The target is a putative thymidylate synthase from an unclassified Synechococcus.

Target sequence: MLQREITLHQRSEAETLLMDFTRAQMTRHYWGEFAGSLQDLGLSAGPQLVATVEGDAVRTRLWIQPHHGTEAYLAEVERWGGRLRMRHCRGERDGVGLVHEDSCPDGWQRIHLN

Starting antibody Fv, with heavy (HC) and light (LC) chains each numbered sequentially: VH: QVQLVQSGAEVKKPGASVKLSCKASGYDFDPNSFNWVRQAPGQGLEWIGRILVLFSLTSYAQKFQGRATLTADESTSTAYMELSSLRSEDTAVYFCARHVFGEFGKIKDYWGQGTLVTVSS VL: DIQMTQSPSSLSASVGDRVTITCRASQSISESLNWYQQKPGKAPKLLIYAASKLVSGVPSRFSGSGSGTDFTLTISSLQPEDFATYYCQQSDREPQTFGQGTKVEIK

Modelled complex:
């Protein structure tokens, strides 16, 4: 398998997991509270990805790192001003700066998935 | 049952470094965040930074950037904080902490017992 | 950075008193506000998270309210074990920041 094909496959899996996480967390919050893990959402990272969830009752984040390459991904869902807002980010994992309230980490880019 | 057990008190001279440990027991070393917070004698709480263990992903308060280094060892369930170029104003109790956010919004709050670091000439 | 300002810095109160502590953020943090209790020589203990949610096992005399920039911790009827220092903390963005603390002392 060509290295480019592995990288594109991992990116596609990461983006799918970001979208599934966001949808599941927004649904979970509507009926209660954010979940603290992918398992609680009925989700799992495939063998190509390492992923973890962090957060609290008002904010949840999914961090994804594919096994190959240097990219990393972030999804965040938060309750802000009485409603939910979300973002998806992609960047280089070695250059992560502080997480800001409505933007991606410094040096990362906001990505739009649908 | 989760406990965070920190290393013992340290006495250091200005300019030295210190490396503190925080060992988690009673559960798997989960890929969650560890936070480090300090408190100078008679003063309030000050956040130093956090580490997301699985990725070694760190964030630091600006005043500690370049002096503090957070690491972790999954195999020993231990988080570490190293602080270099110590000054007398670094004298404080250093805490490690984590919040575990469980199902149905329940939160479990875990703090180590604190480690006193004294910096004096 | 978001500055967190607590008021008052200290207060004296008697057992049974209603105690109110306020915390103001320099920018909106929505509901990302925690309250901690700390006794001398001990680690802080989380009382309230998400501005108003009570941690399991914390007595119901503790309550929190507020959103945006203004937050309040209330102890409805102060008990002997409640003499401590209380801190607010924002967790909306990094660096996370604490208020300077409010010491509640025996009158």
């Amino acid at each position: 398998m060509l290295q480019r094909e592995i990288t594109l496959h991992q990116r596609s899996e990461a983006e799918t997991l970001l979208m599934d996480f966001t949808r599941a967390q927004m649904t979970r919050h509507y009926w209660g509270e954010f979940a603290g893990s992918l398992q609680d959402l009925g989700l799992s990272a495939g063998p190509q990805l390492v992923a973890t969830v962090e957060g609290d009752a008002v904010r949840t984040r999914l961090w994804i790192q594919p096994h190959h390459g240097t990219e990393a991904y972030l999804a965040e869902v938060e309750r802000w001003g009485g409603r939910l807002r979300m973002r998806h980010c992609r960047g280089e994992r070695d250059g992560v700066g502080l997480v800001h309230e409505d933007s991606c980490p410094d040096g990362w880019q906001r990505i739009h998935l649908n | 049952q989760v406990q965070l057990v920190q290393s013992g008190a340290e006495v250091k001279k200005p300019g030295a470094s210190v490396k503190l440990s925080c060992k988690a027991s009673g559960y798997d070393f989960d890929p969650n965040s560890f936070n480090w917070v300090r408190q100078a004698p008679g003063q309030g709480l000050e956040w130093i930074g956090r580490i997301l263990v699985l990725f070694s992903l760190t964030s630091y308060a600006q005043k500690f950037q370049g002096r503090a280094t957070l690491t972790a060892d999954e195999s020993t369930s231990t988080a570490y904080m190293e602080l270099s170029s110590l000054r007398s104003e670094d004298t404080a109790v250093y805490f490690c902490a984590r919040h575990v956010f469980g199902e149905f919004g329940k939160i479990k709050d875990y703090w180590g017992q604190g480690t006193l670091v004294t910096v004096s000439s | 950075d978001i500055q967190m300002t607590q008021s008052p810095s200290s207060l004296s109160a008697s057992v049974g008193d209603r105690v109110t502590i306020t915390c103001r953020a320099s920018q909106s943090i929505s509901e990302s506000l925690n309250w901690y209790q700390q006794k001398p020589g001990k680690a802080p203990k989380l009382l309230i998270y998400a501005a108003s949610k009570l941690v399991s096992g914390v007595p119901s005399r503790f309550s929190g309210s507020g959103s945006g920039t203004d937050f309040t911790l209330t102890i409805s009827s102060l008990q002997p074990e409640d003499f401590a220092t209380y801190y607010c903390q924002q967790s909306d963005r990094e660096p996370q920041t604490f208020g300077q603390g409010t010491k509640v002392e025996i009158k």

All structures and binding outcomes here are computed, and none comes from a measurement.

## Mutant 1

Q: What does LC R93S do in CDR-L3?

A: Predicted affinity is essentially unchanged. Arginine rests against target H100 and E101, whereas serine hydrogen-bonds to the E101 backbone, apparently an even trade. The starting design remains the parent sequence.

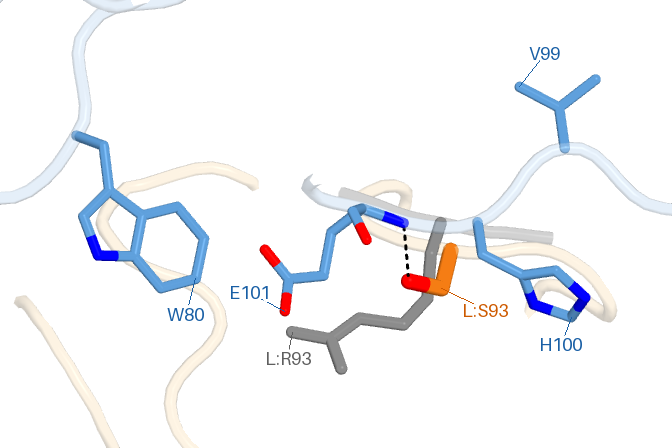
LC R93S beside target H100 and E101, with the old side chain gray, the new one orange and target residues blue. The close-ups each come from a single predicted structure, whose polar contacts are dashed; a bond that most other predictions lack is treated as absent in the text.

## Mutant 2

Q: How does HC R50D/F101S fare?

A: It comes out far behind in the prediction. In CDR-H2, aspartate forfeits the salt bridge to target E54. In CDR-H3, phenylalanine covers target F34, A35, G36, D56 and A57, while serine only grazes G36. Either loss could be responsible.

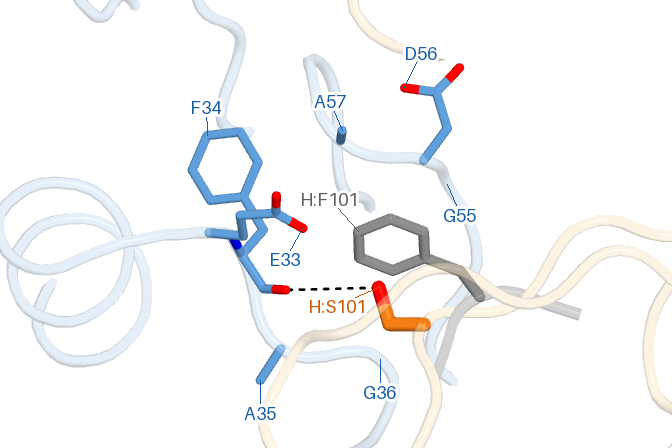
HC F101S near target F34–G36, D56 and A57.

## Mutant 3

Q: What comes of HC P31N/N32Q/L54I?

A: It is predicted to improve binding and becomes the parent sequence. In CDR-H1, N31 gains a backbone hydrogen bond to target T52, while position 32 still just brushes target V53. In CDR-H2, I54 touches target T52 as well as V50. A closer fit along this strand may explain the gain, though no substitution is tested alone.

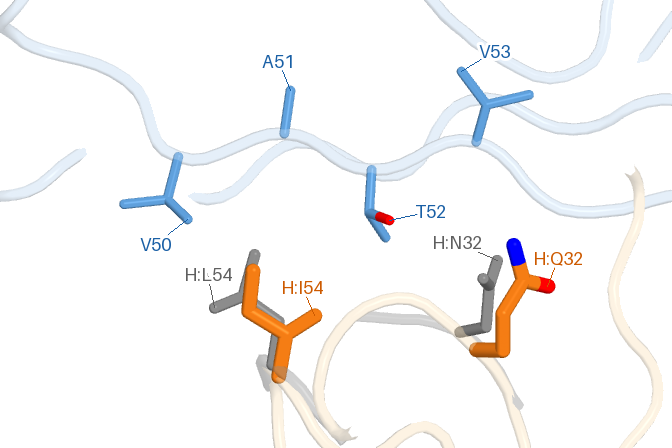
HC L54I and N32Q along target V50–V53.

## Mutant 4

Q: What happens with HC N31W/F101K and LC R93M?

A: Predicted affinity is much lower. The mutant cannot be placed reliably on the target, so its contacts are unknown. Swapping the broad ring of HC F101 for a flexible, charged chain is one plausible cause.

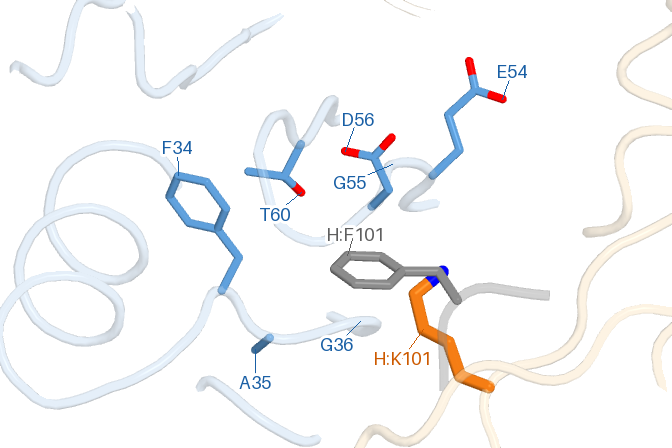
HC F101K, overlaid on the parent sequence's pose, near target F34–G36 and E54–D56.

## Mutant 5

Q: What is the effect of HC F101I with LC S30A?

A: The pair is expected to hurt. Isoleucine keeps target G36 and D56 but loses F34, A35 and G55, suggesting that hydrophobicity cannot replace the ring's breadth. In CDR-L1, alanine stays against target W80 but has no hydroxyl to bond with the target R79 backbone.

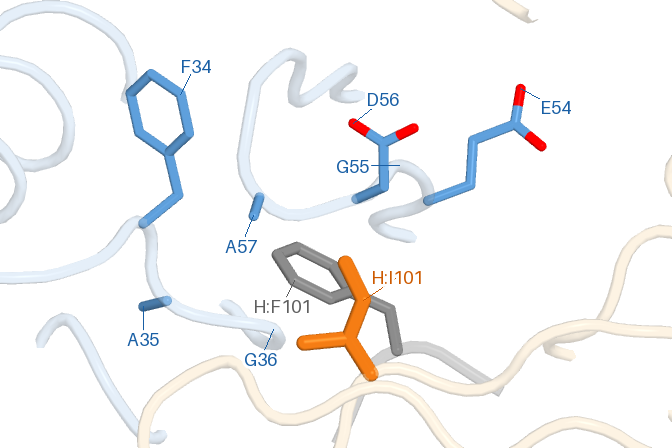
HC F101I beside target F34–G36, G55 and D56.

## Mutant 6

Q: How does LC D92S compare?

A: It draws level in the prediction, so the parent sequence stays. This CDR-L3 position keeps its backbone hydrogen bond to target R59 but gives up the R59 salt bridge and contact with target W80. Relief from the like charge of target E78 may offset those losses.

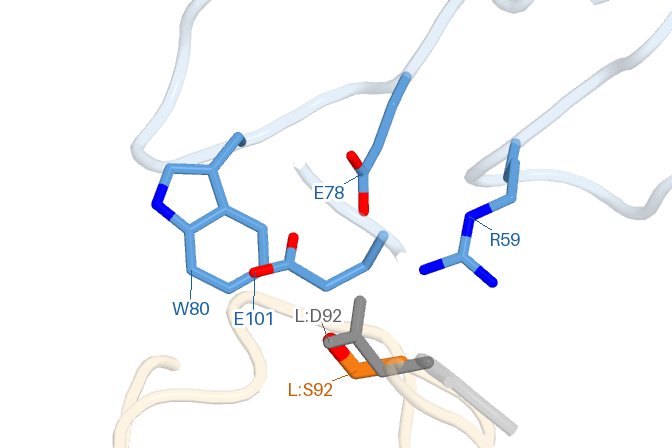
LC D92S among target R59, E78, W80 and E101.

## Mutant 7

Q: What follows from HC F55V with LC R93S?

A: The combination is predicted to boost binding and is carried forward. In CDR-H2, F55 lies across target V50, T52, W63 and Q65. Valine keeps W63, reaches target A72 and pairs its backbone with target D94, while HC S56 bonds to target R93. LC S93 again bonds to the target E101 backbone.

R93S alone was neutral earlier, which points toward the smaller valine letting CDR-H2 settle, though F55V is not isolated.

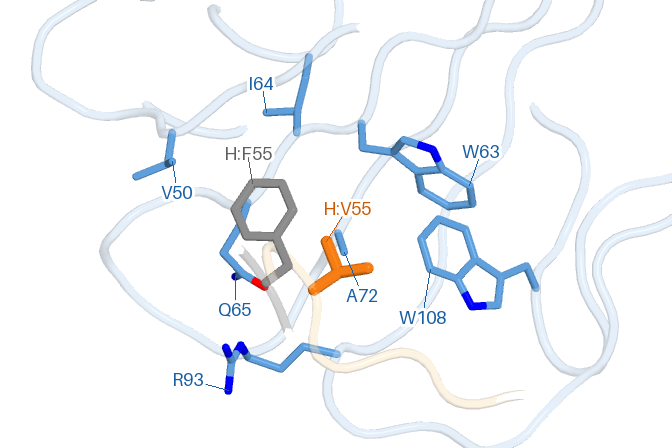
HC F55V near target V50, W63, Q65, A72 and R93.

## Mutant 8

Q: Where does HC R50H with LC S93Y land?

A: Far behind the parent sequence in the prediction. Histidine, shorter and mostly uncharged, loses the salt bridge to target E54. Tyrosine leans on target W80 and E101 but drops serine's bond to the E101 backbone. Both losses may contribute.

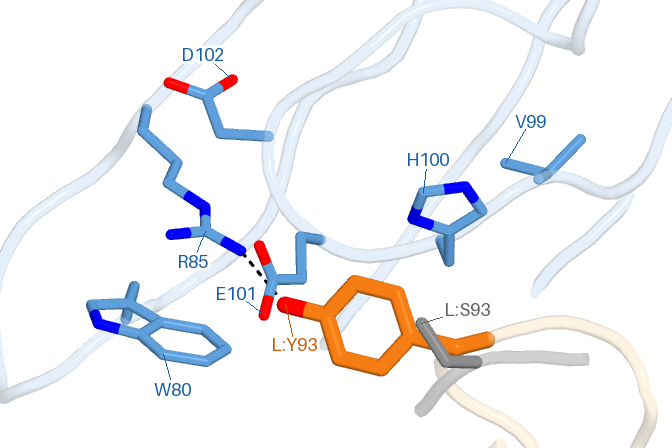
LC S93Y near target W80, H100 and E101.

## Mutant 9

Q: What do HC T58M and LC S30W do together?

A: Predicted affinity hardly moves, and neither is kept. In CDR-H2, methionine retains the backbone pairing with target G95 and G97, trading threonine's extra bond to G95 for contact with target V96. Tryptophan touches target G81 as well as W80, with no evident net benefit.

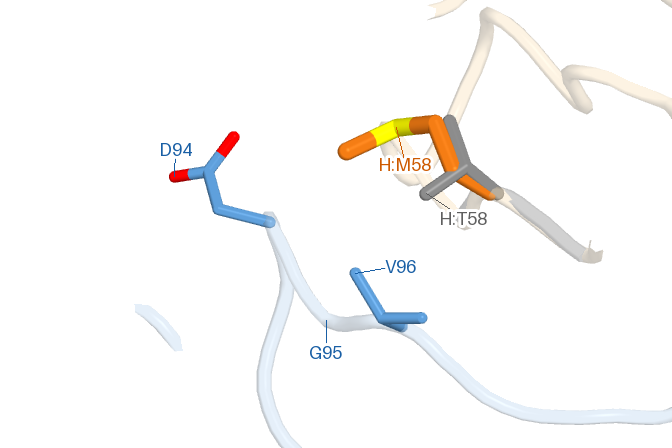
HC T58M alongside target D94, G95 and V96.

## Mutant 10

Q: What does LC D92S do in the current parent sequence?

A: It is expected to help, and it joins the parent sequence. Serine again keeps the backbone bond to target R59 and loses the salt bridge. It also removes a negative charge near target E101, and LC S30 regains its bond to the target R79 backbone. With LC R93 now gone, aspartate's repulsion may have become more costly, which would explain the difference from mutant 6.

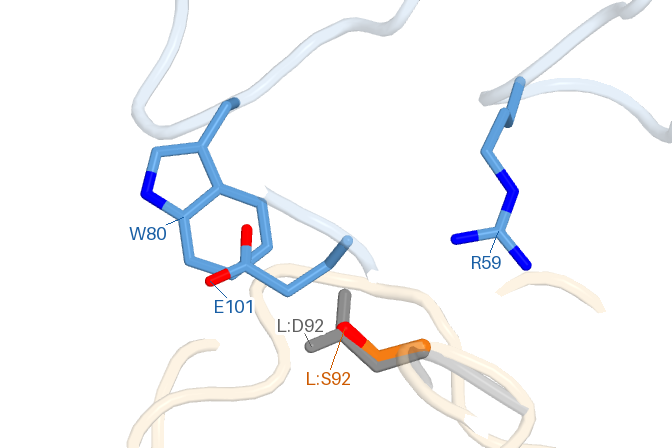
LC D92S with target R59, W80 and E101.

## Mutant 11

Q: How does LC S93Y fare alone?

A: It is predicted to impair binding severely. Tyrosine hydrogen-bonds to target E78 and touches H100 and E101, but the bond to the E101 backbone disappears, as does the one from LC S91 to target R59. The rigid ring probably unsettles CDR-L3, and could have contributed to mutant 8's outcome.

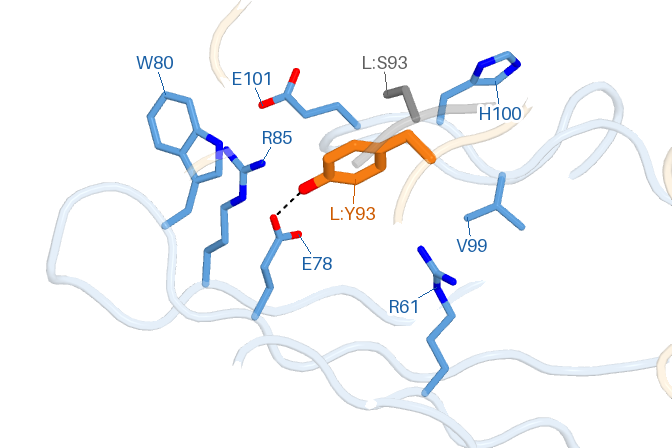
LC S93Y among target E78, H100 and E101.

## Mutant 12

Q: What about LC E94L in CDR-L3?

A: Predicted affinity falls sharply. Leucine preserves contact with target L98 and V99 and the backbone pairing with V99, but cannot make glutamate's side-chain hydrogen bond to the V99 backbone. That polar anchor seems important despite its hydrophobic surroundings. CDR-H2 contacts also shift.

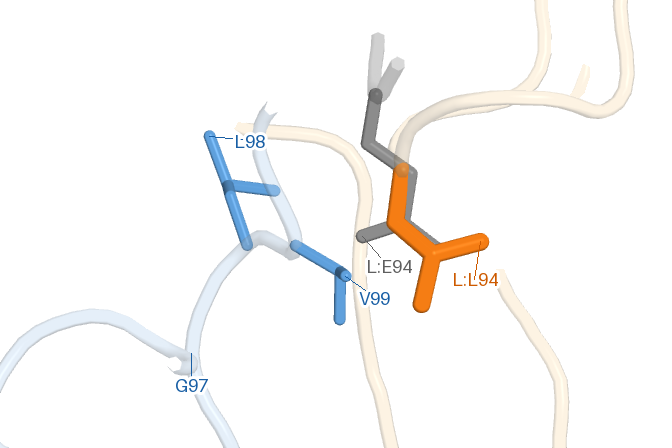
LC E94L against target G97, L98 and V99.

## Mutant 13

Q: What results from HC Q32D with LC S30R?

A: The mutant comes out behind in the prediction. HC position 32 has no lasting target contact either way. Arginine forms salt bridges with target E78 and E101, but approaches the positive target R59 and loses the bond to the R79 backbone. These costs may outweigh the bridges, though Q32D could also matter.

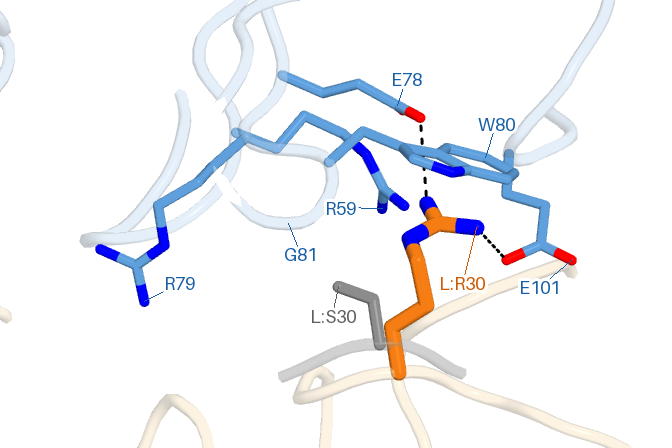
LC S30R among target R59, E78, R79, W80 and E101.

## Mutant 14

Q: How does HC S33R/L57S/F101I perform?

A: It is predicted to diminish binding greatly. In CDR-H1, R33 bridges to target E54 but sits near the like-charged target R61. In CDR-H2, S57 trades target W63 and G95 for V96. I101 loses target F34, A35 and V53. Reduced nonpolar contact is a likely cause, but the three effects cannot be separated.

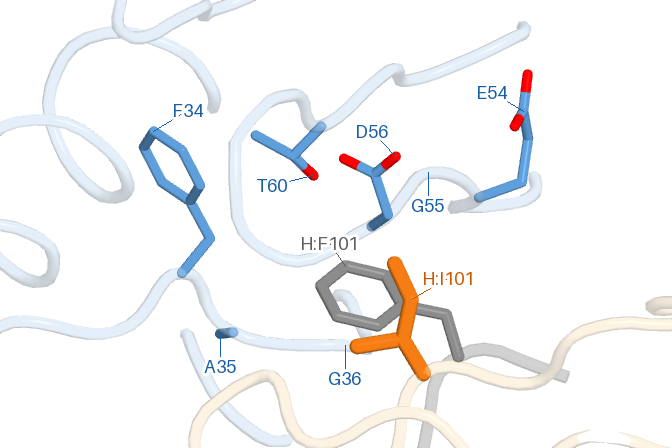
HC F101I near target F34–G36 and E54–D56.

## Mutant 15

Q: What does LC S30Y/S91K change?

A: Predicted affinity is lower. Tyrosine loses the bond to the target R79 backbone and only skims W80 and G81. In CDR-L3, lysine keeps the backbone bond to target R59 but may add unwelcome positive charge. LC S93 also loses its bond to target E101.

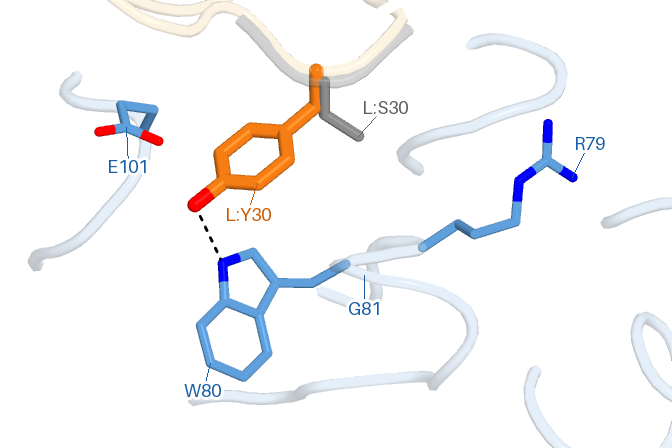
LC S30Y beside target R79, W80 and G81.

## Mutant 16

Q: What is the outcome of HC S33Y?

A: It is expected to hurt. Serine lightly touches target E54, while tyrosine finds no stable partner. HC I54 loses target V50, A51 and W63, so the added bulk may act indirectly by displacing CDR-H2.

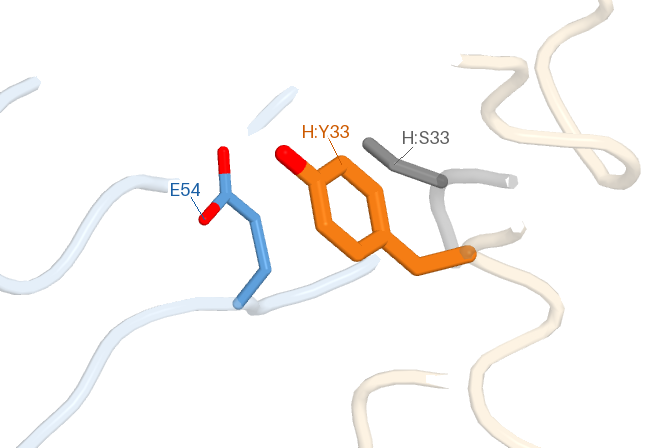
HC S33Y near target E54.

## What this target wants

The best design is mutant 10, with HC P31N/N32Q/L54I/F55V and LC D92S/R93S. It comes out far ahead of the start in the prediction, with a confidently modelled interface.

Final sequence: VH: QVQLVQSGAEVKKPGASVKLSCKASGYDFDNQSFNWVRQAPGQGLEWIGRILVIVSLTSYAQKFQGRATLTADESTSTAYMELSSLRSEDTAVYFCARHVFGEFGKIKDYWGQGTLVTVSS VL: DIQMTQSPSSLSASVGDRVTITCRASQSISESLNWYQQKPGKAPKLLIYAASKLVSGVPSRFSGSGSGTDFTLTISSLQPEDFATYYCQQSSSEPQTFGQGTKVEIK

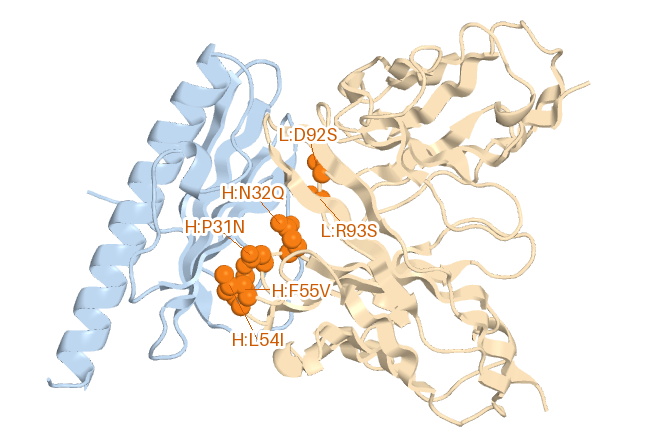
The final complex, with the target pale blue, the binder pale orange and side chains that differ from the start as orange spheres.

In the heavy chain, the predictions favor a broad aromatic ring at HC 101, covering target F34–G36 and V53–D56. They favor aliphatic side chains at HC 54, 55 and 57 around target W63, with the CDR-H2 backbone paired to target D94, G95 and G97. Keeping HC R50 looks prudent: both mutants replacing it fall far behind in the prediction, although each carries another substitution and its salt bridge is not seen in the final model.

In the light chain, they favor small polar residues at LC 92 and 93, bonding to target R59 and E101, and glutamate at LC 94 for the target V99 backbone. Serine suits LC 30, beside target R79 and W80, although tryptophan is tolerated in one combination.

The clearest things to avoid are tyrosine at HC 33 or LC 93 and leucine at LC 94. Extra salt bridges bring no net predicted gain in the combinations tried, perhaps because each new charge also lands near a like one.